Scientist: The target is the bacterial transcriptional regulator CusR, possibly a single domain of it: MSLRRSGQTSRLQVDDLVMELTTRKVSRAGQELHLSPICWALLEHLMRASPEPVPRERLESKIWGDEPPDSNTLKVHMHRLRKTVDKPFGRPLIHTLAGVGIQVKAHA

The starting binder is this nanobody: QVQLVQSGGGLVQAGGSLRLSCAASVRLDDLPIVGWYRQAPGKQRELVADITKDGGPNYADSGKGRFTISRDNAKNTVYLQMNRLKPEDTAVYYCHAFEFIGLGPNAWGQGTQVTVSS

The two are predicted to dock like this:
């Protein structure tokens, strides 16, 4: 089943990072990645906003609503996400913009 | 909208045990992850344990070796068994579920007080 912008989107892509939304599969450079449910949700939100950065507060709200846990909780999940998505591939797609938020985008 | 109803908790002497329950208004198979968090007075909520729908538990250091998270799909309930309780475990405990589908955000249970006396 193909989902298009006129109704729905089934696939997100930034550079060689691909999320298949209906099957919940994610790959980078053709290699399937395994993400926890929270890391998956964070990545989806970041990729939907790409290339715009997402404030940390918005990411926390997406997962935990109005009662986010301490700030280290998001930090731990972002560390795990980068370890899976960026570190093995040598070219980071996930960037922190100090005072602004976190973005996924292709390197210029 | 997912609703989470908690039960259990209460006052217990150090070294004692409690089991917390978190019943969901939907099938647990529709909740990718359910977790237990706690909030001591004057502190922010912190993770205690979570469990994925495939049954993979994850524990924070504070309760590791003493706490067990489990799920019962027939009852749509996630449990936190807490053994060898310490006064430092005194907190309000909350369950939390994240849902991919639809509206997606999250649900928190109403909270239950756990008080561990020395």
């Amino acid at each position: 089943m193909s989902l298009r912008r006129s109704g729905q989107t089934s696939r997100l892509q930034v550079d060689d990072l691909v999320m298949e939304l209906t099957t919940r599969k994610v790959s980078r450079a053709g290699q399937e990645l395994h993400l926890s449910p929270i890391c998956w949700a964070l990545l989806e939100h970041l990729m939907r906003a790409s290339p715009e950065p997402v404030p940390r507060e918005r990411l926390e709200s997406k997962i935990w609503g109005d009662e986010p846990p301490d700030s280290n909780t998001l930090k731990v999940h972002m560390h795990r996400l980068r370890k899976t998505v960026d570190k093995p591939f040598g070219r980071p797609l996930i960037h922190t913009l100090a005072g602004v938020g976190i973005q996924v985008k292709a390197h210029a | 909208q997912v609703q989470l109803v908690q039960s259990g908790g209460g006052l217990v002497q150090a070294g004692g045990s409690l089991r917390l329950s978190c019943a969901a208004s939907v099938r647990l198979d529709d909740l990718p992850i359910v977790g237990w968090y706690r909030q001591a007075p004057g502190k922010q909520r912190e993770l205690v344990a979570d469990i994925t729908k495939d049954g993979g538990p994850n524990y924070a250091d504070s309760g590791k070796g003493r706490f067990t998270i489990s799920r019962d799909n027939a009852k749509n309930t996630v449990y936190l068994q807490m053994n060898r309780l310490k006064p430092e475990d005194t907190a309000v405990y909350y369950c939390h579920a994240f849902e991919f589908i639809g509206l997606g955000p999250n649900a928190w249970g109403q909270g239950t007080q756990v008080t561990v006396s020395s």

Where do they meet?

Colleague: Along the target's helices and neighboring loops. Nanobody CDR1 and CDR2 touch target Pro37, CDR3 reaches from target Arg24 and Trp40 to Ile63 and Trp64, and the framework meets the target loop around Glu67 and Asp70. All structures and binding effects here are computed, not measured. Numbering is sequential along each chain, with no antibody scheme, and residues are the nanobody's unless assigned to the target. Each mutant is compared with the parent, the best design so far.

Scientist: What does Ile33Asp/Phe100Tyr do?

Colleague: Predicted affinity rises sharply, and this mutant becomes the parent. In CDR1, Asp33 keeps the isoleucine's contacts with target Pro37 and Ile38 and adds a hydrogen bond to target Ser36. In CDR3, Tyr100 stays against target Arg24 but leaves Pro37 and Trp40. Elsewhere, Asp50 gains a salt bridge with target Arg80. The new polar pairings plausibly help, though neither replacement can be credited alone.

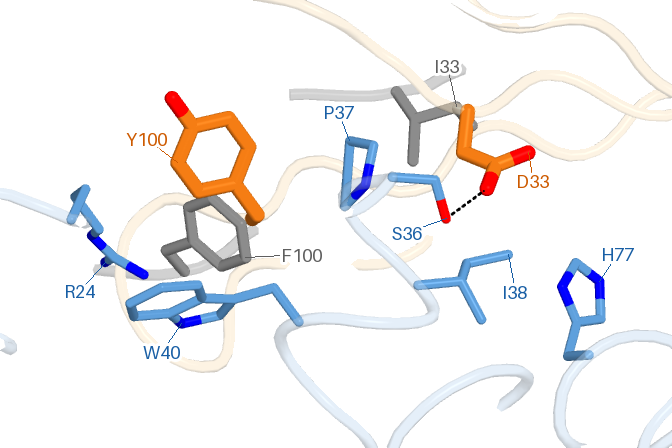
Ile33Asp/Phe100Tyr near target Arg24, Ser36, Pro37 and Ile38, with old side chains gray, new ones orange and target residues blue. In every panel, a dashed line is a polar contact in that particular model; the text follows the consensus of the predictions, so the two can differ.

Scientist: And Thr52Asp, in CDR2?

Colleague: It is predicted to be very damaging. Thr52 rests against target Ser36, while the mutant has no reliable docked arrangement. A charge so close to Asp33 and Asp50 in sequence or space may be unwelcome, but there are no new contacts to check that against.

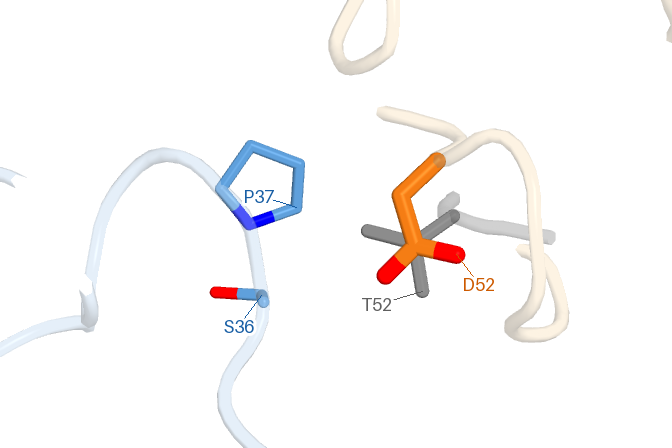
Thr52Asp beside target Ser36 and Pro37.

Scientist: What about Asp33Leu?

Colleague: Predicted affinity falls. Leucine still touches target Pro37 and Ile38, but it cannot hydrogen-bond to target Ser36. Since this is the only replacement, it suggests that the aspartate's polar group is worth more here than extra hydrophobic surface.

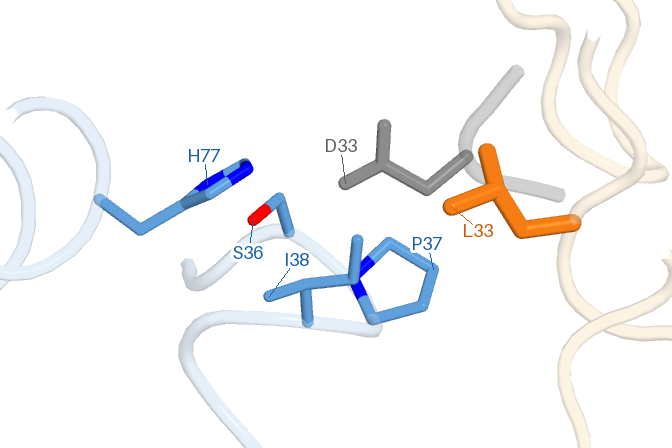
Asp33Leu with target Ser36, Pro37, Ile38 and His77.

Scientist: How does Phe98Ile/Tyr100Phe fare?

Colleague: The pair is predicted to destabilize the complex. In CDR3, the Phe98 ring spans target Pro37, Ile38, Ala41 and Ile63, whereas isoleucine reaches only Pro37. Phe100 stays on target Arg24, as the tyrosine does. Poorer coverage of that hydrophobic patch is the likelier cause, although the missing hydroxyl could contribute.

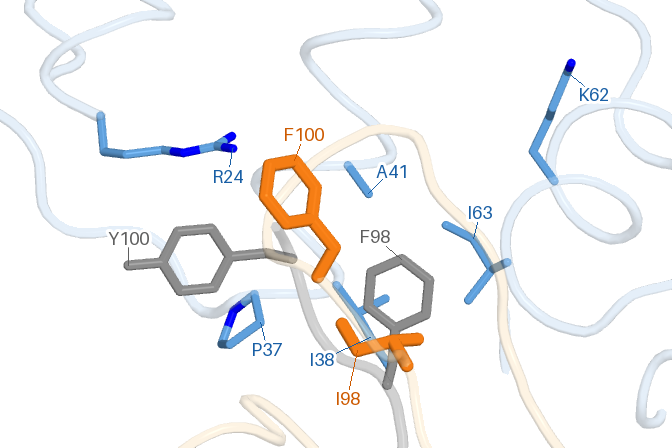
Phe98Ile/Tyr100Phe with target Arg24, Pro37, Ile38, Ala41 and Ile63.

Scientist: Suppose CDR3 takes His96Val/Tyr100Met/Gly102Met.

Colleague: Predicted affinity drops steeply, and no convincing pose emerges. In the parent, His96 hydrogen-bonds to the backbone of target Ile63 and lies against target Trp64, Tyr100 leans on target Arg24, and Gly102 has no lasting contact. Valine cannot make that hydrogen bond and methionine has no ring, but the blame could lie with any of the three.

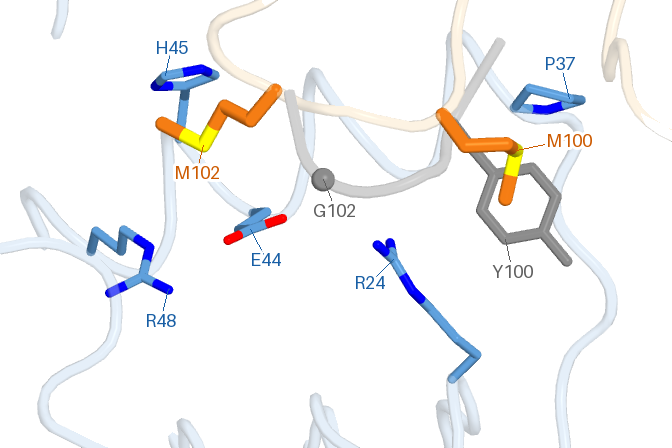
Tyr100Met and Gly102Met, overlaid on the parent's pose, near target Arg24, Pro37 and Glu44.

Scientist: What happens with Asp33Ser/Asn58Tyr?

Colleague: That combination is predicted to be harmful. Ser33 retains target Pro37 but loses both Ile38 and the hydrogen bond to Ser36. In CDR2, Tyr58 keeps the asparagine's contact with target Arg80 and adds target Val76. One reading is that a short, neutral hydroxyl cannot stand in for the carboxylate, though the tyrosine's own effect is unresolved.

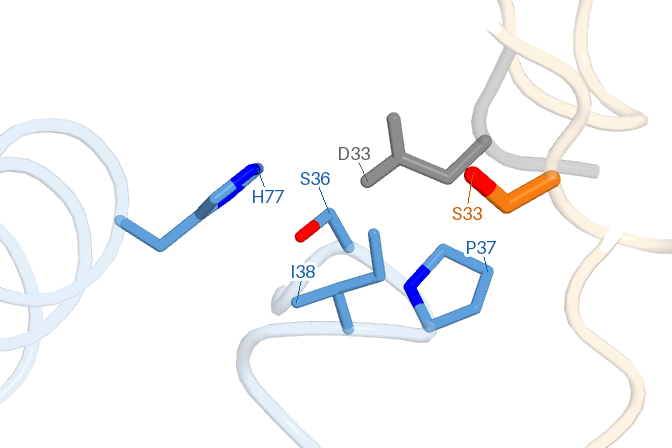
Asp33Ser with target Ser36, Pro37, Ile38 and His77.

Scientist: And Thr52Met/His96Val?

Colleague: It is predicted to destabilize the complex severely. Met52 extends from target Ser36 to Arg80, but Val96 gives up the histidine's hold on target Ile63 and Trp64. The nanobody shifts, and Phe98 comes away from target Ala41 and Ile63. His96 may anchor this side of the interface, or the longer methionine may push the binder out of place.

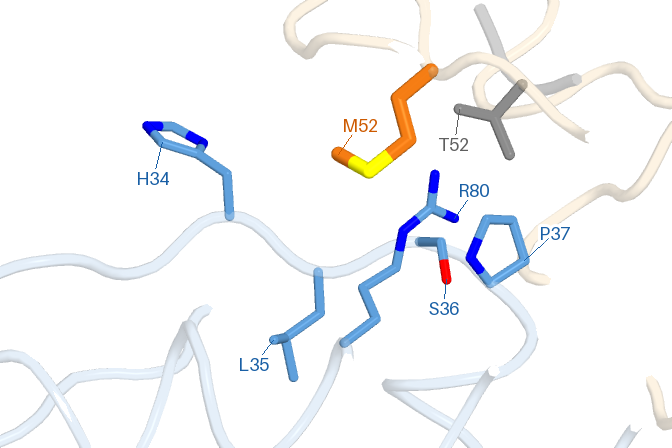
Thr52Met with target Ser36, Pro37 and Arg80.

Scientist: What comes of Pro32His/Asp33Ile/Asn106Asp?

Colleague: A large fall in predicted affinity, with no dependable model of the complex. Pro32 has no steady contact in the parent, but Ile33 removes the group that bonds to target Ser36. Asp106 puts a charge where the CDR3 asparagine lies against target Ile63 and Trp64, a nonpolar surface likely to disfavor it. Their separate effects are unknown.

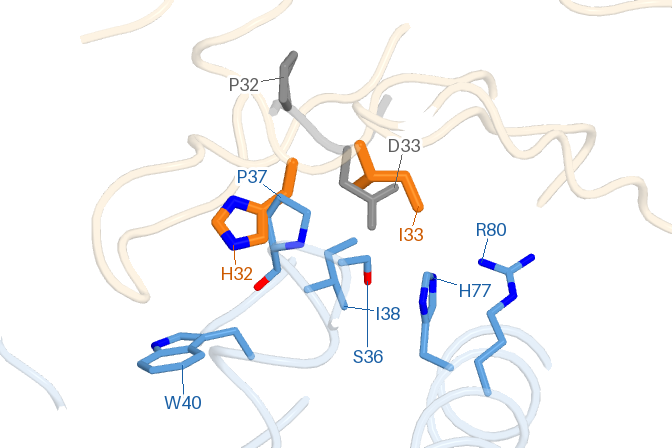
Pro32His and Asp33Ile, overlaid on the parent's pose, near target Ser36, Pro37 and Ile38.

Scientist: How about Gly102Val by itself?

Colleague: It is predicted to be highly damaging, leaving the docking uncertain. Gly102 makes no persistent contact with the target, so contacts don't explain this. Valine, which branches close to the backbone, might disturb the shape of CDR3.

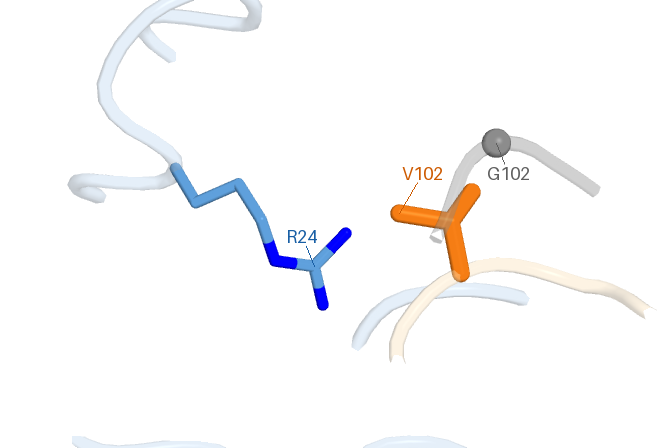
Gly102Val with target Arg24.

Scientist: And Thr52Ala/Tyr100Phe?

Colleague: Predicted affinity falls. Ala52 touches target Pro37 in place of Ser36. Phe100 keeps target Arg24 and adds Pro37 and Trp40, while Asp33 loses target Pro37 and Asn106 loses target Ile63. Both replacements remove a hydroxyl, and either could matter. The extra packing at position 100 apparently doesn't compensate.

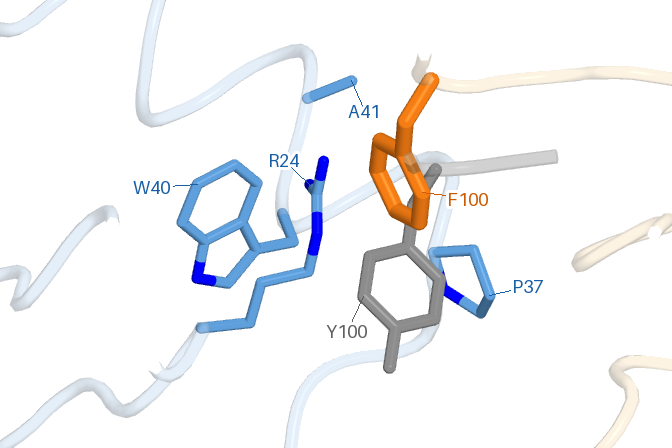
Tyr100Phe with target Arg24, Pro37, Trp40 and Ala41.

Scientist: What does Phe98Glu do?

Colleague: It is predicted to be very harmful, and the mutant finds no trustworthy pose. The phenylalanine covers target Pro37, Ile38, Ala41 and Ile63. Those nonpolar side chains offer a carboxylate no partner, so burying one there is probably costly.

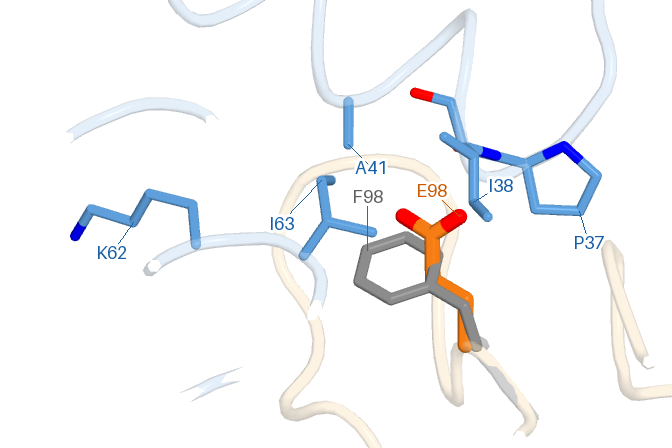
Phe98Glu, overlaid on the parent's pose, among target Pro37, Ile38, Ala41 and Ile63.

Scientist: What about Phe98Tyr/Leu103Ile?

Colleague: Predicted affinity falls a long way, and the binding arrangement is unclear. Tyrosine keeps the ring but brings a hydroxyl to the same hydrophobic patch, while Leu103, also in CDR3, has no stable target contact to lose. This mutant alone cannot separate the two.

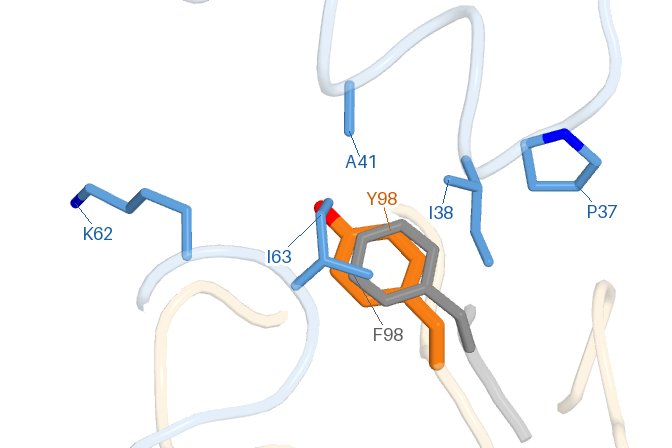
Phe98Tyr, from the double mutant, with target Pro37, Ile38, Ala41 and Ile63.

Scientist: And Phe98Tyr alone?

Colleague: That too is predicted to destabilize the complex greatly, again without a credible pose. The added hydroxyl is therefore enough, with no change at Leu103. Presumably the space between target Ile38, Ala41 and Ile63 is too tight or too nonpolar for it.

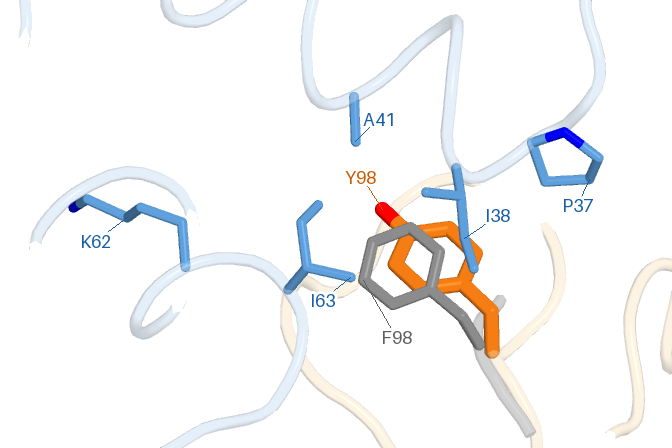
Phe98Tyr with target Pro37, Ile38, Ala41 and Ile63.

Scientist: How does Pro57Ile in CDR2 turn out?

Colleague: It is predicted to be helpful, and this mutant is the new parent. Pro57 has no regular contact, and Ile57 only grazes target Arg80. Further off, Asp50 gains a hydrogen bond to target His77 and framework Gln44 gains one to the backbone of target Pro69, while Asn58 leaves target Arg80. The benefit looks indirect: removing proline's constraint may let the nanobody settle differently.

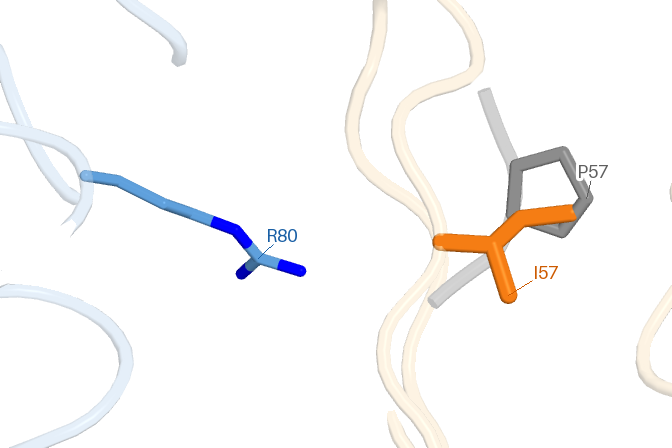
Pro57Ile with target Arg80.

Scientist: What does Thr52Asn do to that parent?

Colleague: Predicted affinity falls sharply. Thr52 now lies against target Ser36 and Arg80, and asparagine exchanges both for target Pro37. Asp33 also loses its hydrogen bonds to target Ser36 and the backbone of target Ile38. Threonine's compact, branched shape may help keep that aspartate in position.

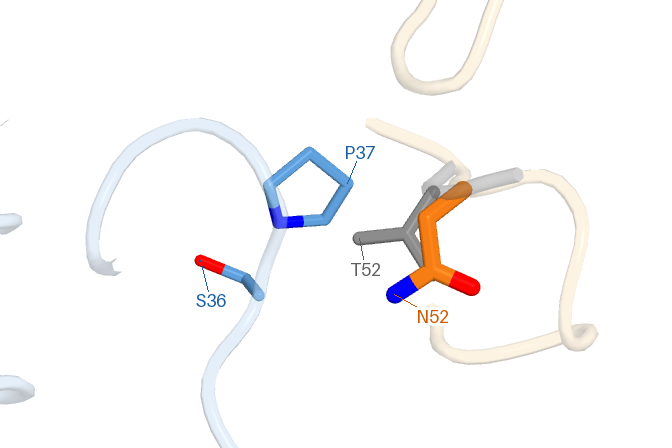
Thr52Asn beside target Ser36 and Pro37, with the parent overlaid on the mutant's pose.

Scientist: And Thr52Asn/Gly56Val?

Colleague: The pair is predicted to be very damaging, with no well-defined complex. Gly56, in CDR2, only brushes target Arg80 in the parent. Valine there doesn't rescue the loss of Thr52, and because the asparagine is so costly by itself, little can be inferred about position 56.

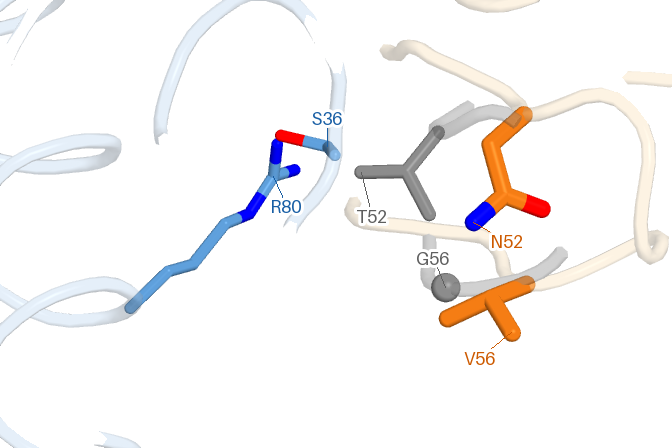
Thr52Asn/Gly56Val with target Ser36 and Arg80.

Scientist: What about Ile57Leu/Tyr100His?

Colleague: Predicted affinity plunges, and the pose cannot be assigned reliably. Ile57 has only glancing contact with target Arg80, whereas Tyr100 in this parent rests on target Arg24, Pro37 and Trp40. Histidine's smaller, more polar ring may cover them poorly, although an effect of leucine on CDR2 can't be excluded.

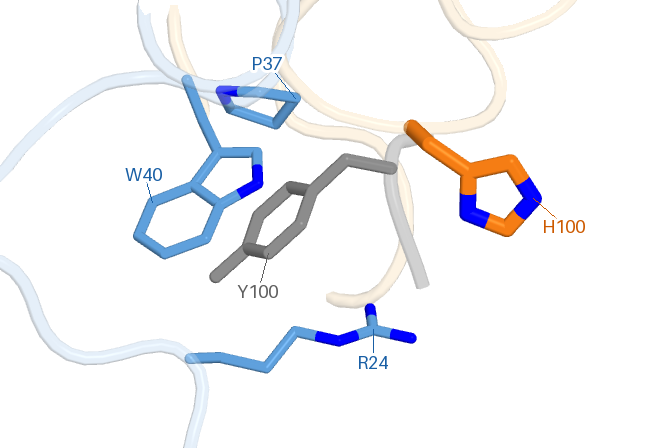
Tyr100His, overlaid on the parent's pose, with target Arg24, Pro37 and Trp40.

Scientist: And Glu99Trp/Gly102Asp/Gly104Tyr, all in CDR3?

Colleague: Together they are predicted to be advantageous, and all three are kept. Trp99 just skims target Pro37, as the glutamate does, and position 102 still has no steady contact. Where Gly104 offers no side chain, Tyr104 lies against target Trp40, Ala41 and Glu44 and hydrogen-bonds to Trp40 and Glu44. Gln44 of the nanobody lets go of target Pro69. The tyrosine is the most plausible source of the gain, but no mutant isolates it. Position 102 evidently need not be glycine, at least in this company.

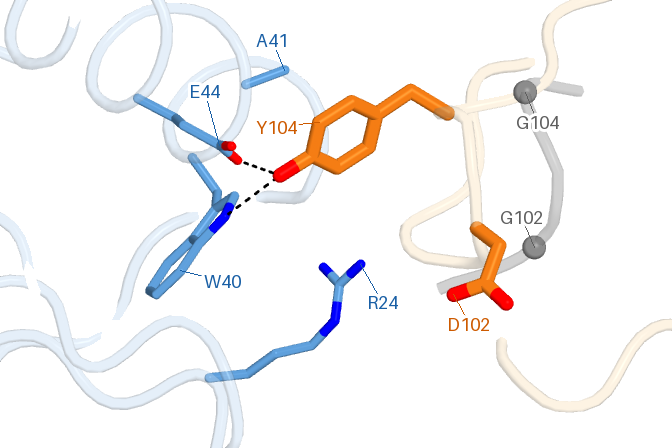
Gly102Asp and Gly104Tyr with target Arg24, Trp40, Ala41 and Glu44.

Scientist: Which design is best overall?

Colleague: That one, which carries Ile33Asp/Pro57Ile/Glu99Trp/Phe100Tyr/Gly102Asp/Gly104Tyr. Its interface is modelled with confidence, and its predicted affinity is far above the starting nanobody's. Its sequence is: QVQLVQSGGGLVQAGGSLRLSCAASVRLDDLPDVGWYRQAPGKQRELVADITKDGGINYADSGKGRFTISRDNAKNTVYLQMNRLKPEDTAVYYCHAFWYIDLYPNAWGQGTQVTVSS

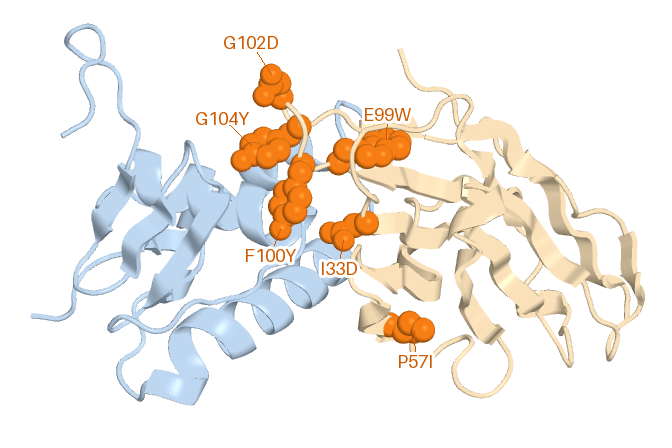
The final complex, with the target pale blue, the nanobody pale orange and side chains that differ from the start as orange spheres.

Scientist: So what does CusR want from a binder?

Colleague: The predictions favor a hydrophobic center with well-placed polar groups around it. Phenylalanine at 98 covers target Pro37, Ile38, Ala41 and Ile63. Aspartate at 33 bonds to target Ser36 and the Ile38 backbone, with threonine at 52 apparently supporting it. Histidine at 96 bonds to the target Ile63 backbone, and tyrosines at 100 and 104 cover the target surface from Arg24 across Trp40 to Glu44, though the evidence for these three comes from combined replacements. Isoleucine is preferred to proline at 57.

The final model also relies on residues that no mutant changes: Asp50 pairs with target His77 and Arg80, framework Arg45 with target Glu67, and framework Tyr37 and Trp108 with target Trp64.

The predictions argue against a charge or even a hydroxyl at 98, leucine at 33, aspartate or asparagine at 52, and valine at 102. More tentatively, they disfavor trading His96 for valine, or the rings at 98 and 100 for smaller side chains.